User: The target is a DUF3791 domain-containing protein from Prevotella: MSIQEQDKQFMIECLTKDLVMMLMEDYGYSMEKALSIVYNSHTYEKLENEKTGLYYQSAEYAYDFLNQELNQCVK

The starting antibody Fv, numbered sequentially along each chain, is: VH: EVQLVESGAEVKKPGSSVKVSCKASGGTFSSYIISWVRQAPGQGLEWMGRISNDSGRIRYAQKFQGRVTITADESTSTAYMELSSLRSEDTAVYYCARIELSDSRNALEYWGQGTTVTVSS VL: QSALTQPASVSGSLGQSVTISCTGTSSDVGRLNSVSWYQQHPGKAPNLMIYDSNRPSGVSNRFSGSKSGNTASLTISGLQAEDEADYYCSSIGSYGRLVFGGGTKLTVL

Backbone model:
């Protein structure tokens, strides 16, 4: 794994952890459920996609994406 | 055992502010989310906001955004709610209530005794 | 604004069962939202009875909660005089915003 790929993976892991903790705190989910929501989200797909640059953004910015996605899907 | 003890009743004039305290005992203060809920006479429960003592993150109900300030002091295990620009419709009993994060319940399990705030001209 | 709708009152006779409904939008009462129920006797703080479909320690098994679609339900079986109280549902919505229903007064006949 290249140094550049290690840096990307670290940023994605940090943001993923933050998103999981925010869901647990805001919605009261178990860690298992919060992990499932994050990893199955389109927001996570964007985090892994180098072209989006989302993994460079703040946790709050990524969380807004996730909340908008969840509200659209809850219909 | 967990207890939440609120400050005493207050009588306030319109336009002033009130600051209610909520002292927690038992358990680990840093694992708590403290919510503030009010109840006007003869009315239902109304959530005002919360603070997570672990992360320090605060959420306010949209209705109270700009008038309410929620804080916590870990050294004294005390949460505070300050409501500014008081009006007669702010007359209510103000409760603090907590959730323990370790349970992942996000339900208000323990409640303070309530603080009566009366706003009179 | 709160979008949780409860009936204003419900009644039942001793020993019977009653169900109190709590209806909201899919963003307030859906697959992703926890719903809780509180009992409040006059002059006292609310008391947690149900969180999601679980009972806290010390709450009678006569109380049960369920959720279907956008409606949560509290069922109280074997009604007793002490069950006469106000009942509130609550939900955790977007960004951890908690909302309460308007409350239901239960009268035991």
């Amino acid at each position: 794994m290249s140094i550049q790929e290690q840096d990307k993976q670290f940023m994605i892991e940090c943001l993923t952890k933050d998103l999981v903790m925010m869901l647990m705190e805001d919605y009261g989910y178990s860690m298992e459920k919060a992990l499932s929501i994050v990893y199955n989200s389109h927001t996570y797909e964007k985090l892994e996609n180098e072209k989006t640059g989302l993994y460079y953004q703040s946790a709050e910015y990524a969380y807004d994406f996730l909340n908008q996605e969840l509200n659209q899907c809850v219909k | 055992e967990v207890q939440l003890v609120e400050s005493g009743a207050e009588v306030k004039k319109p336009g002033s502010s009130v600051k209610v305290s909520c002292k927690a005992s038992g358990g680990t203060f840093s694992s708590y989310i403290i919510s503030w809920v009010r109840q006007a006479p003869g009315q239902g429960l109304e959530w005002m906001g919360r603070i997570s003592n672990d992360s320090g993150r605060i959420r306010y109900a949209q209705k109270f955004q700009g008038r309410v300030t929620i804080t916590a002091d870990e050294s004294t295990s005390t949460a505070y709610m300050e409501l500014s620009s008081l009006r007669s419709e702010d007359t209510a009993v103000y409760y603090c209530a907590r959730i323990e994060l370790s349970d992942s319940r996000n339900a208000l399990e323990y409640w303070g005794q309530g603080t009566t705030v009366t706003v009179s001209s | 604004q709160s979008a949780l709708t409860q009936p204003a009152s419900v009644s039942g006779s001793l020993g019977q069962s009653v169900t109190i409904s709590c209806t909201g939008t899919s963003s307030d009462v859906g697959r992703l939202n926890s719903v809780s129920w509180y009992q409040q006797h006059p002059g006292k703080a609310p008391n947690l009875m149900i969180y999601d479909s679980n009972r806290p320690s010390g709450v009678s098994n006569r109380f049960s909660g369920s959720k279907s679609g956008n409606t949560a339900s509290l069922t109280i079986s074997g009604l007793q005089a002490e069950d006469e109280a106000d009942y509130y549902c609550s939900s955790i919505g977007s960004y951890g915003r908690l909302v309460f229903g308007g409350g239901t007064k239960l009268t035991v006949l």

Model: All structures and binding effects here are computed predictions, not experimental measurements.

User: Is light-chain S26G an upgrade?

Model: No, it is predicted to be more of a sidegrade. Neither serine nor glycine at this CDR-L1 position keeps a steady contact with the target, so the starting antibody remains the working design.

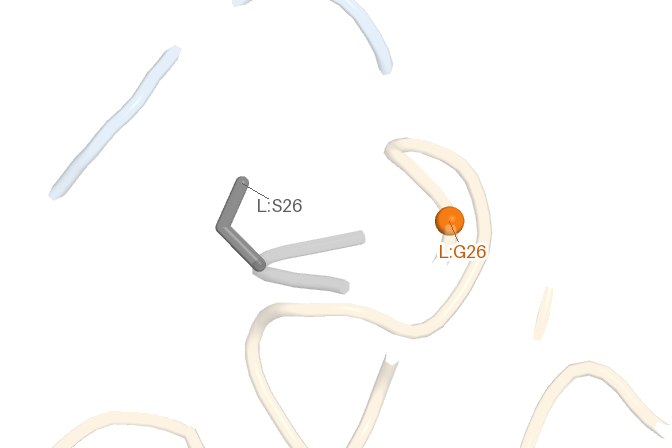
Light-chain S26G, with the old binder overlaid on the new pose, old side chain gray and new orange; target residues, otherwise blue, are too distant to appear. Only one of the repeated predictions is pictured each time, with dashes for its possible hydrogen bonds; the description keeps to bonds found in a majority of the models.

User: True or false: heavy-chain R59L + light-chain S26K changes binding very little.

Model: True, as modelled. Leucine gives up the CDR-H2 arginine's salt bridge to target D26, and the lysine finds no steady partner. That bridge seems dispensable here, but neither mutation is kept.

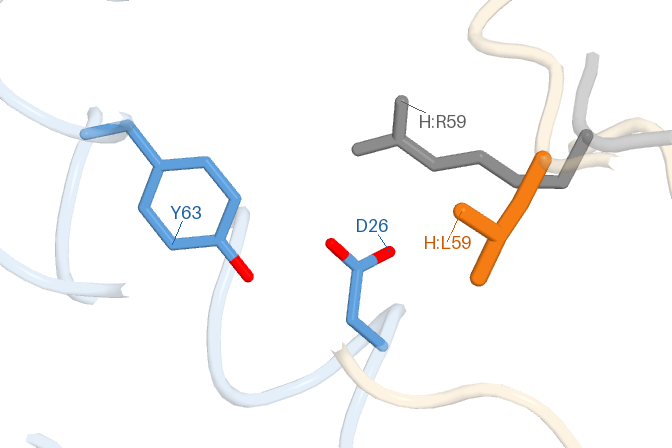
Heavy-chain R59L with target D26 and Y63.

User: Does light-chain S27V + L32Y reduce the hold on the target?

Model: No, the predicted hold is about the same. In CDR-L1, valine rests against target N71, which serine only grazes. Tyrosine trades a backbone hydrogen bond to target Y29 for packing against Y29, K33 and L70. The extra contact brings no clear benefit, and the working design stands.

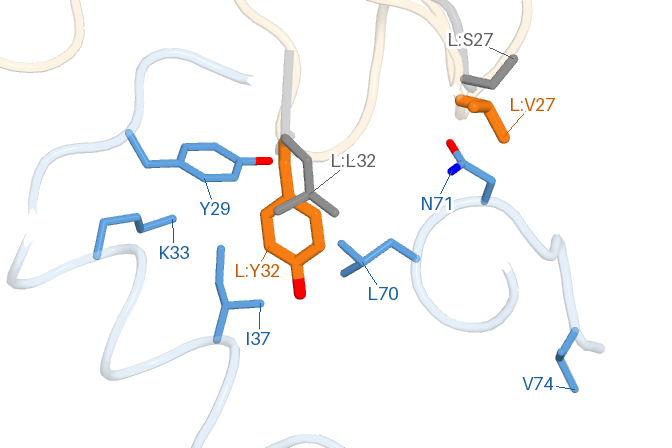
Light-chain S27V + L32Y with target Y29, K33, L70 and N71.

User: Is light-chain G93N + Y95W likely to hurt the interaction?

Model: Yes, it is predicted to hurt. In CDR-L3, G93 skims target Y27, while Y95 lies against target Y63 and N67 and hydrogen-bonds to D64. Tryptophan lacks that hydroxyl and both replacements add bulk, but this candidate cannot be placed reliably, so the cause is uncertain.

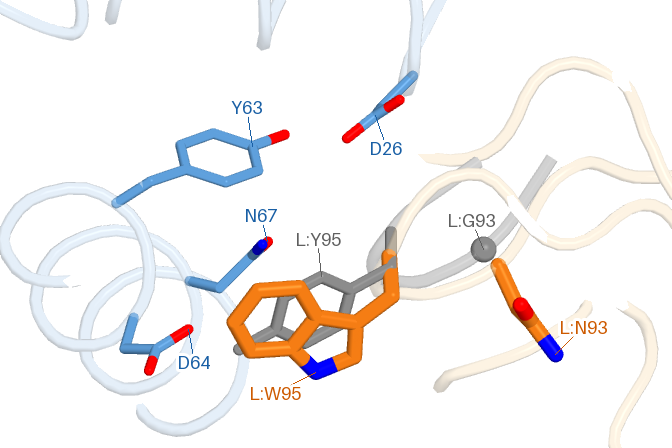
Light-chain G93N + Y95W with target D26, Y63, D64 and N67.

User: What does heavy-chain R50Y + N106L do to affinity?

Model: It lowers predicted affinity. In the working design, R50 in CDR-H2 forms a salt bridge with target D26, and N106 in CDR-H3 meets target G28. Losing the charge may matter, though the new pose is unreliable and neither mutation is isolated.

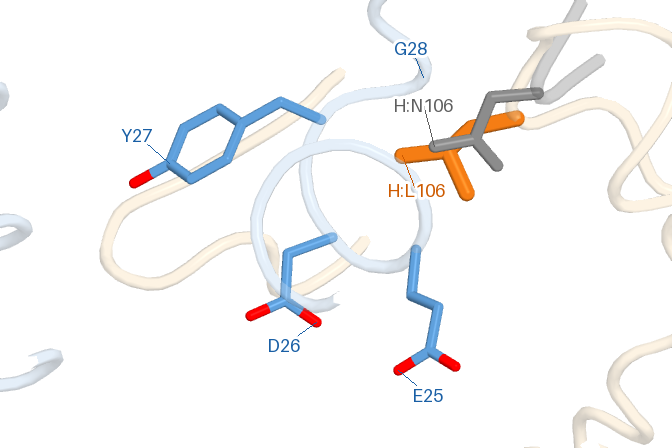
Heavy-chain N106L with target E25, D26, Y27 and G28.

User: Does heavy-chain R50Y + light-chain L32Y make a weaker binder?

Model: Yes, it is predicted to be weaker, again without a dependable pose. Light-chain L32Y is tolerated alongside S27V, so suspicion falls on removing the salt bridge between heavy-chain R50 and target D26.

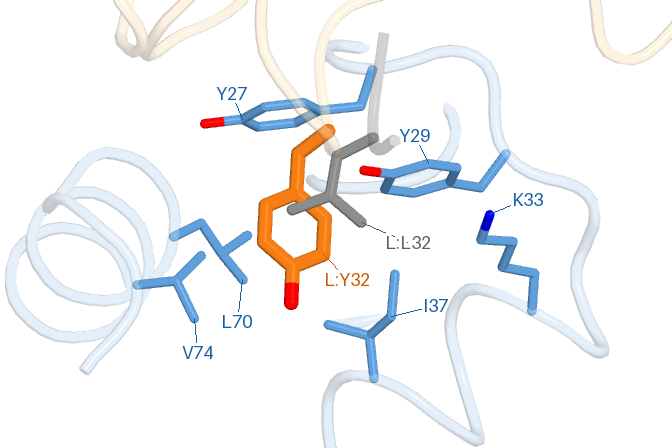
Light-chain L32Y with target Y27, Y29, K33 and L70.

User: Is heavy-chain S104E + N106R an upgrade?

Model: Yes, a predicted upgrade, and it becomes the working design. In CDR-H3, glutamate settles against target S30, which serine only brushes. Arginine keeps the contact with target G28 and adds hydrogen bonds to the backbone of M24 and E25. Longer side chains may reach this helix end and loop better, though the credit cannot be divided.

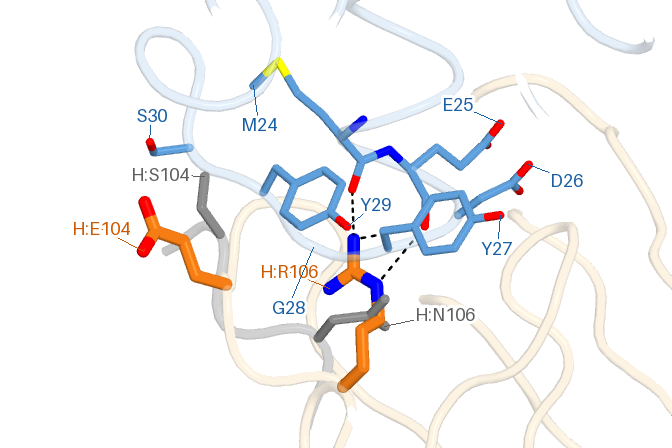
Heavy-chain S104E + N106R with target M24, E25, G28 and S30.

User: True or false: heavy-chain S55N changes binding very little.

Model: False; predicted binding deteriorates. Both residues hydrogen-bond from CDR-H2 to target E25, but with asparagine, heavy-chain S52 loses its packing there and heavy-chain D54 sits close to that glutamate. Repulsion between the two acids may explain the loss.

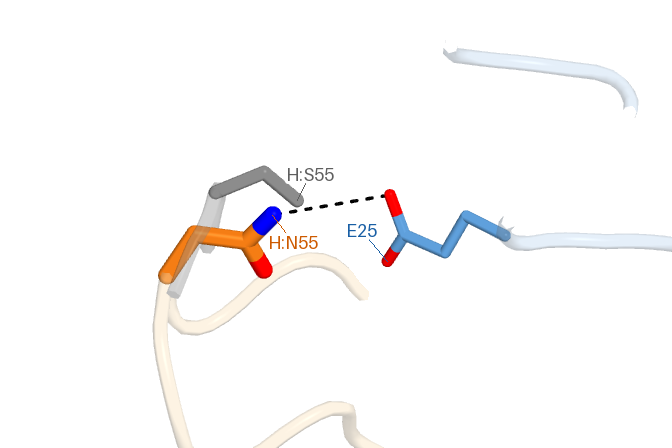
Heavy-chain S55N with target E25.

User: Does light-chain G96V loosen the hold on the target?

Model: Yes, the modelled hold is reduced. This CDR-L3 glycine lies at the edge of contact with target D26 and Y27. Valine could crowd that spot or strain the loop, but no trustworthy pose is available to show it.

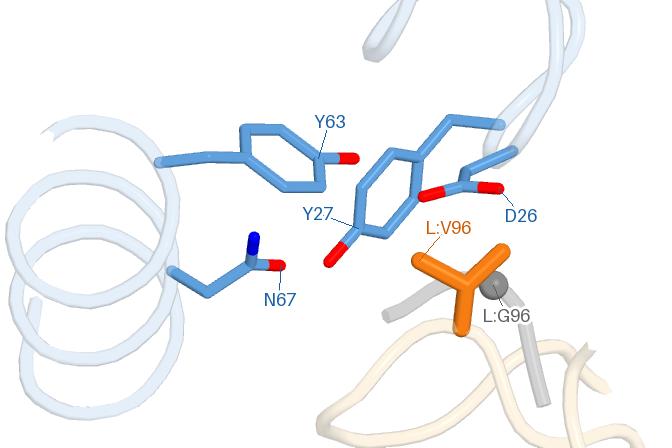
Light-chain G96V overlaid on the earlier design's pose, with target D26, Y27, Y63 and N67.

User: Is heavy-chain R106K likely to hurt the interaction?

Model: Yes, it is expected to hurt. Lysine lies against target Y27 and G28 but lacks arginine's hydrogen bonds to the M24 and E25 backbone. Positive charge alone appears insufficient here.

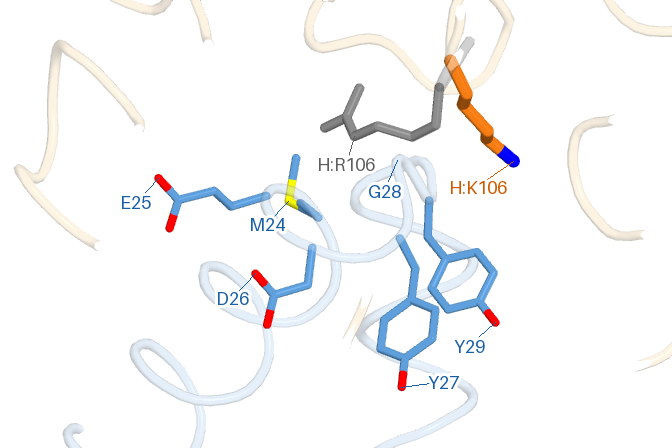
Heavy-chain R106K with target M24, E25, Y27 and G28.

User: What does heavy-chain D54L + light-chain N33R do to affinity?

Model: It raises predicted affinity, and both mutations carry forward. In CDR-H2, an aspartate with no steady partner becomes a leucine touching target M21, plausibly a better match for that hydrophobic side chain. In CDR-L1, asparagine only grazes target Y29, whereas arginine leans on Y27 and hydrogen-bonds to N71. Heavy-chain R57 also shifts a salt bridge from target D26 to D18. Either mutation, or both, could supply the gain.

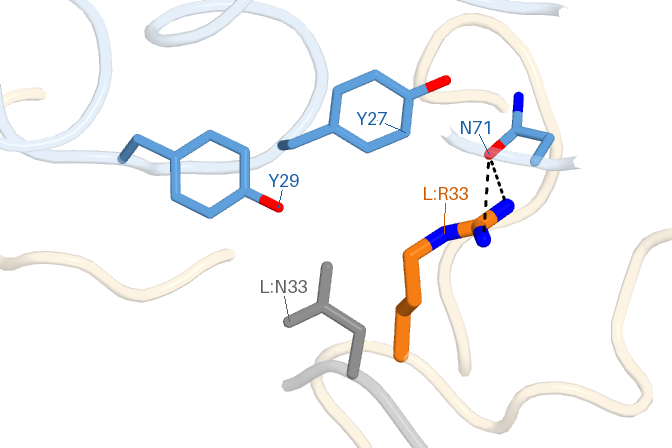
Light-chain N33R with target Y27, Y29 and N71.

User: Does heavy-chain R59K + light-chain R33N make a weaker binder?

Model: Yes, weaker by prediction. Lysine keeps the salt bridge to target D26 but drops the one R59 now makes with E60. Restoring asparagine gives up the packing on target Y27 and the bond to N71, and heavy-chain L54 also leaves target M21. Any of these losses could contribute.

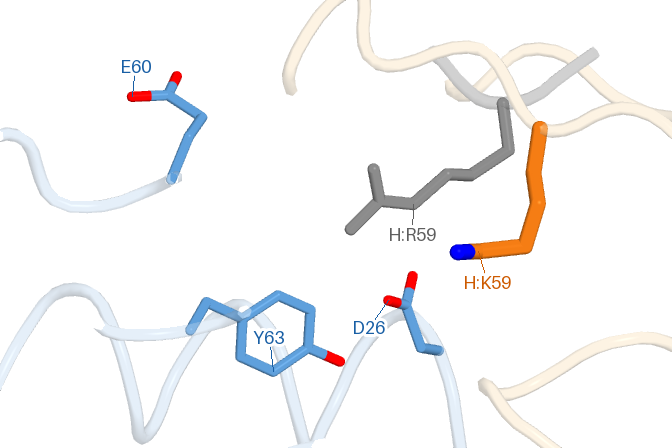
Heavy-chain R59K with target D26, E60 and Y63.

User: Is heavy-chain R50Y + R57K an upgrade?

Model: No, a large predicted downgrade. Tyrosine replaces the salt bridge to target D26 with a hydrogen bond. Lysine pairs with target E25 and D26 but loses arginine's contacts with D18 and M22. This acidic helix seems to prefer the two arginines, and every candidate containing R50Y fares worse, though none tests it alone.

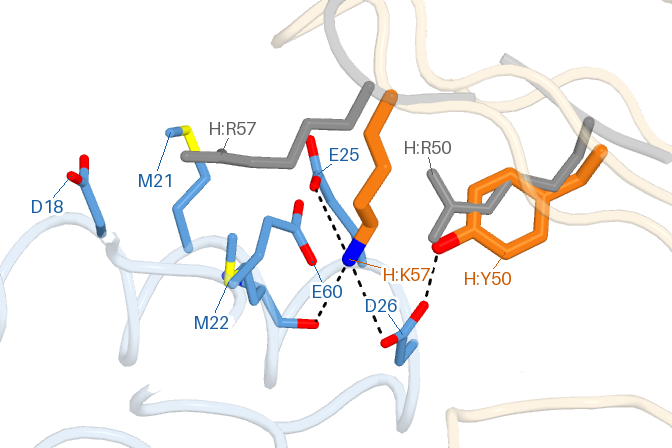
Heavy-chain R50Y + R57K with target D18, M22, E25 and D26.

User: True or false: light-chain G96R changes binding very little.

Model: False; computed binding deteriorates. Arginine gains packing against target D26, Y27 and N67, but light-chain Y95 loses its backbone hydrogen bond to target Y27 and its contact with Y63. Heavy-chain R57 also loses its bridge to target E25. Together with the valine result, this suggests that added bulk here disturbs the interface.

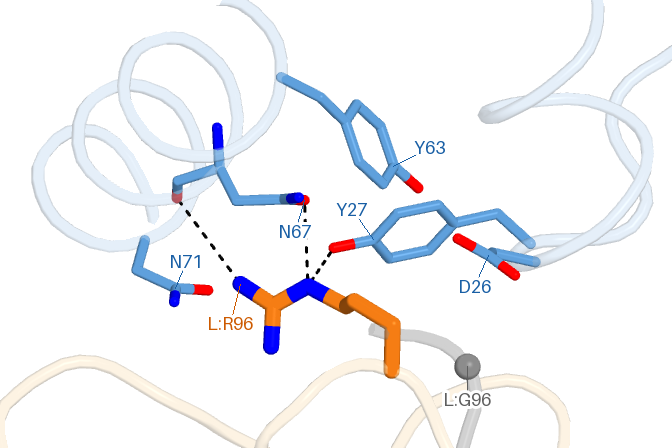
Light-chain G96R with target D26, Y27, Y63 and N67.

User: Does heavy-chain R106H reduce the hold on the target?

Model: No, the predicted hold becomes firmer, and histidine joins the working design. Arginine's hydrogen bonds, by now to the backbone of target E25 and D26, give way to packing across D26, Y27 and G28. Heavy-chain E104 also gains a backbone-to-backbone hydrogen bond with target G28. A compact ring may fit this turn better than either arginine or lysine.

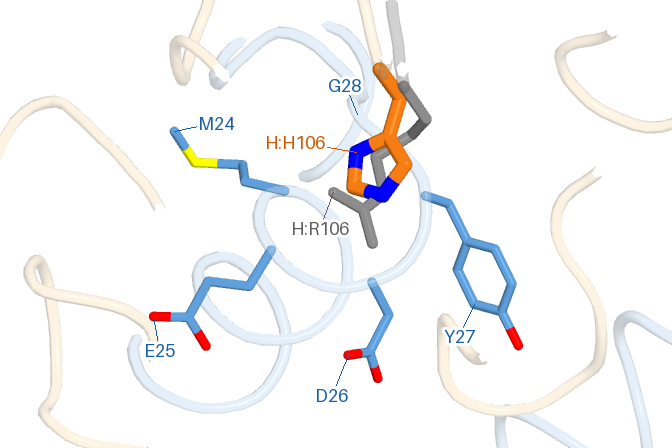
Heavy-chain R106H with target E25, D26, Y27 and G28.

User: Is heavy-chain S52T + light-chain R33Y likely to hurt the interaction?

Model: Yes, it is predicted to hurt badly. Threonine still touches target E25 but loses serine's hydrogen bond, despite having a hydroxyl. Tyrosine fails to keep arginine's contact with target Y27, and heavy-chain L54 slips off target M21. Both chains lose contacts, so neither mutation can take sole blame.

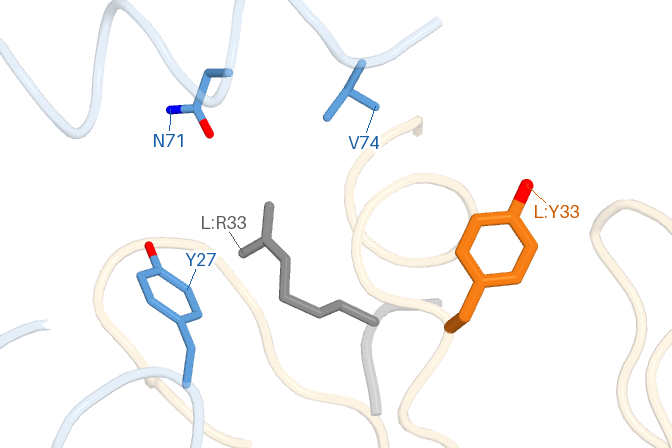
Light-chain R33Y with target Y27, N71 and V74.

User: What does light-chain S94V do to affinity?

Model: Nothing meaningful; predicted affinity holds steady. Valine gives up this CDR-L3 serine's hydrogen bond to target N71 and makes only glancing contacts, suggesting the bond contributes little. The working design keeps serine.

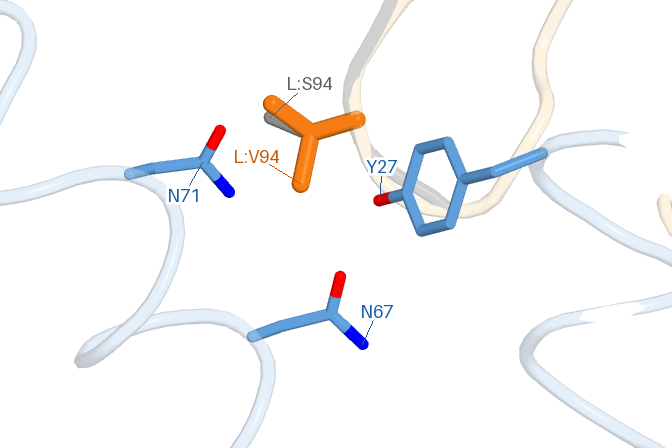
Light-chain S94V with target Y27, N67 and N71.

User: Which design is best overall?

Model: The one carrying heavy-chain D54L + S104E + N106H and light-chain N33R. It is predicted to bind far better than the start, with moderate confidence in the modelled interface.

Its sequence is: VH: EVQLVESGAEVKKPGSSVKVSCKASGGTFSSYIISWVRQAPGQGLEWMGRISNLSGRIRYAQKFQGRVTITADESTSTAYMELSSLRSEDTAVYYCARIELSDERHALEYWGQGTTVTVSS VL: QSALTQPASVSGSLGQSVTISCTGTSSDVGRLRSVSWYQQHPGKAPNLMIYDSNRPSGVSNRFSGSKSGNTASLTISGLQAEDEADYYCSSIGSYGRLVFGGGTKLTVL

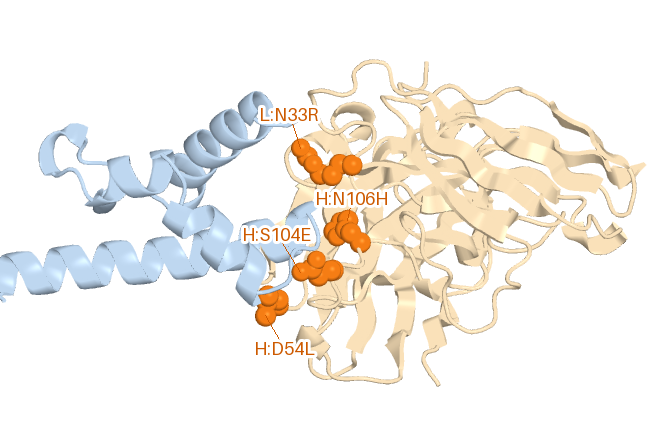
The whole final complex, target pale blue and binder pale orange, with side chains that differ from the start as orange spheres.

User: What does this target want from a binder?

Model: The predictions favor arginines at heavy-chain 50 and 57 facing acidic target D18, E25 and D26, with small serines at heavy-chain 52 and 55 hydrogen-bonding to E25. They also favor a compact histidine at heavy-chain 106 against target D26 through G28. Support for hydrophobic heavy-chain L54 on target M21, heavy-chain E104 on target S30 and light-chain R33 on target Y27 comes from paired mutations, as does that for heavy-chain R50, S52 and R57. Light-chain Y95 supplies a ring and hydroxyl for target Y63, D64 and N67.

The predictions argue against bulk at light-chain G96, asparagine at heavy-chain 55, lysine at heavy-chain 106 and combinations containing heavy-chain R50Y. Light-chain 26, 27, 32 and 94 tolerate some change without benefit. Extra contacts alone do not ensure better predicted binding, especially when they displace existing ones.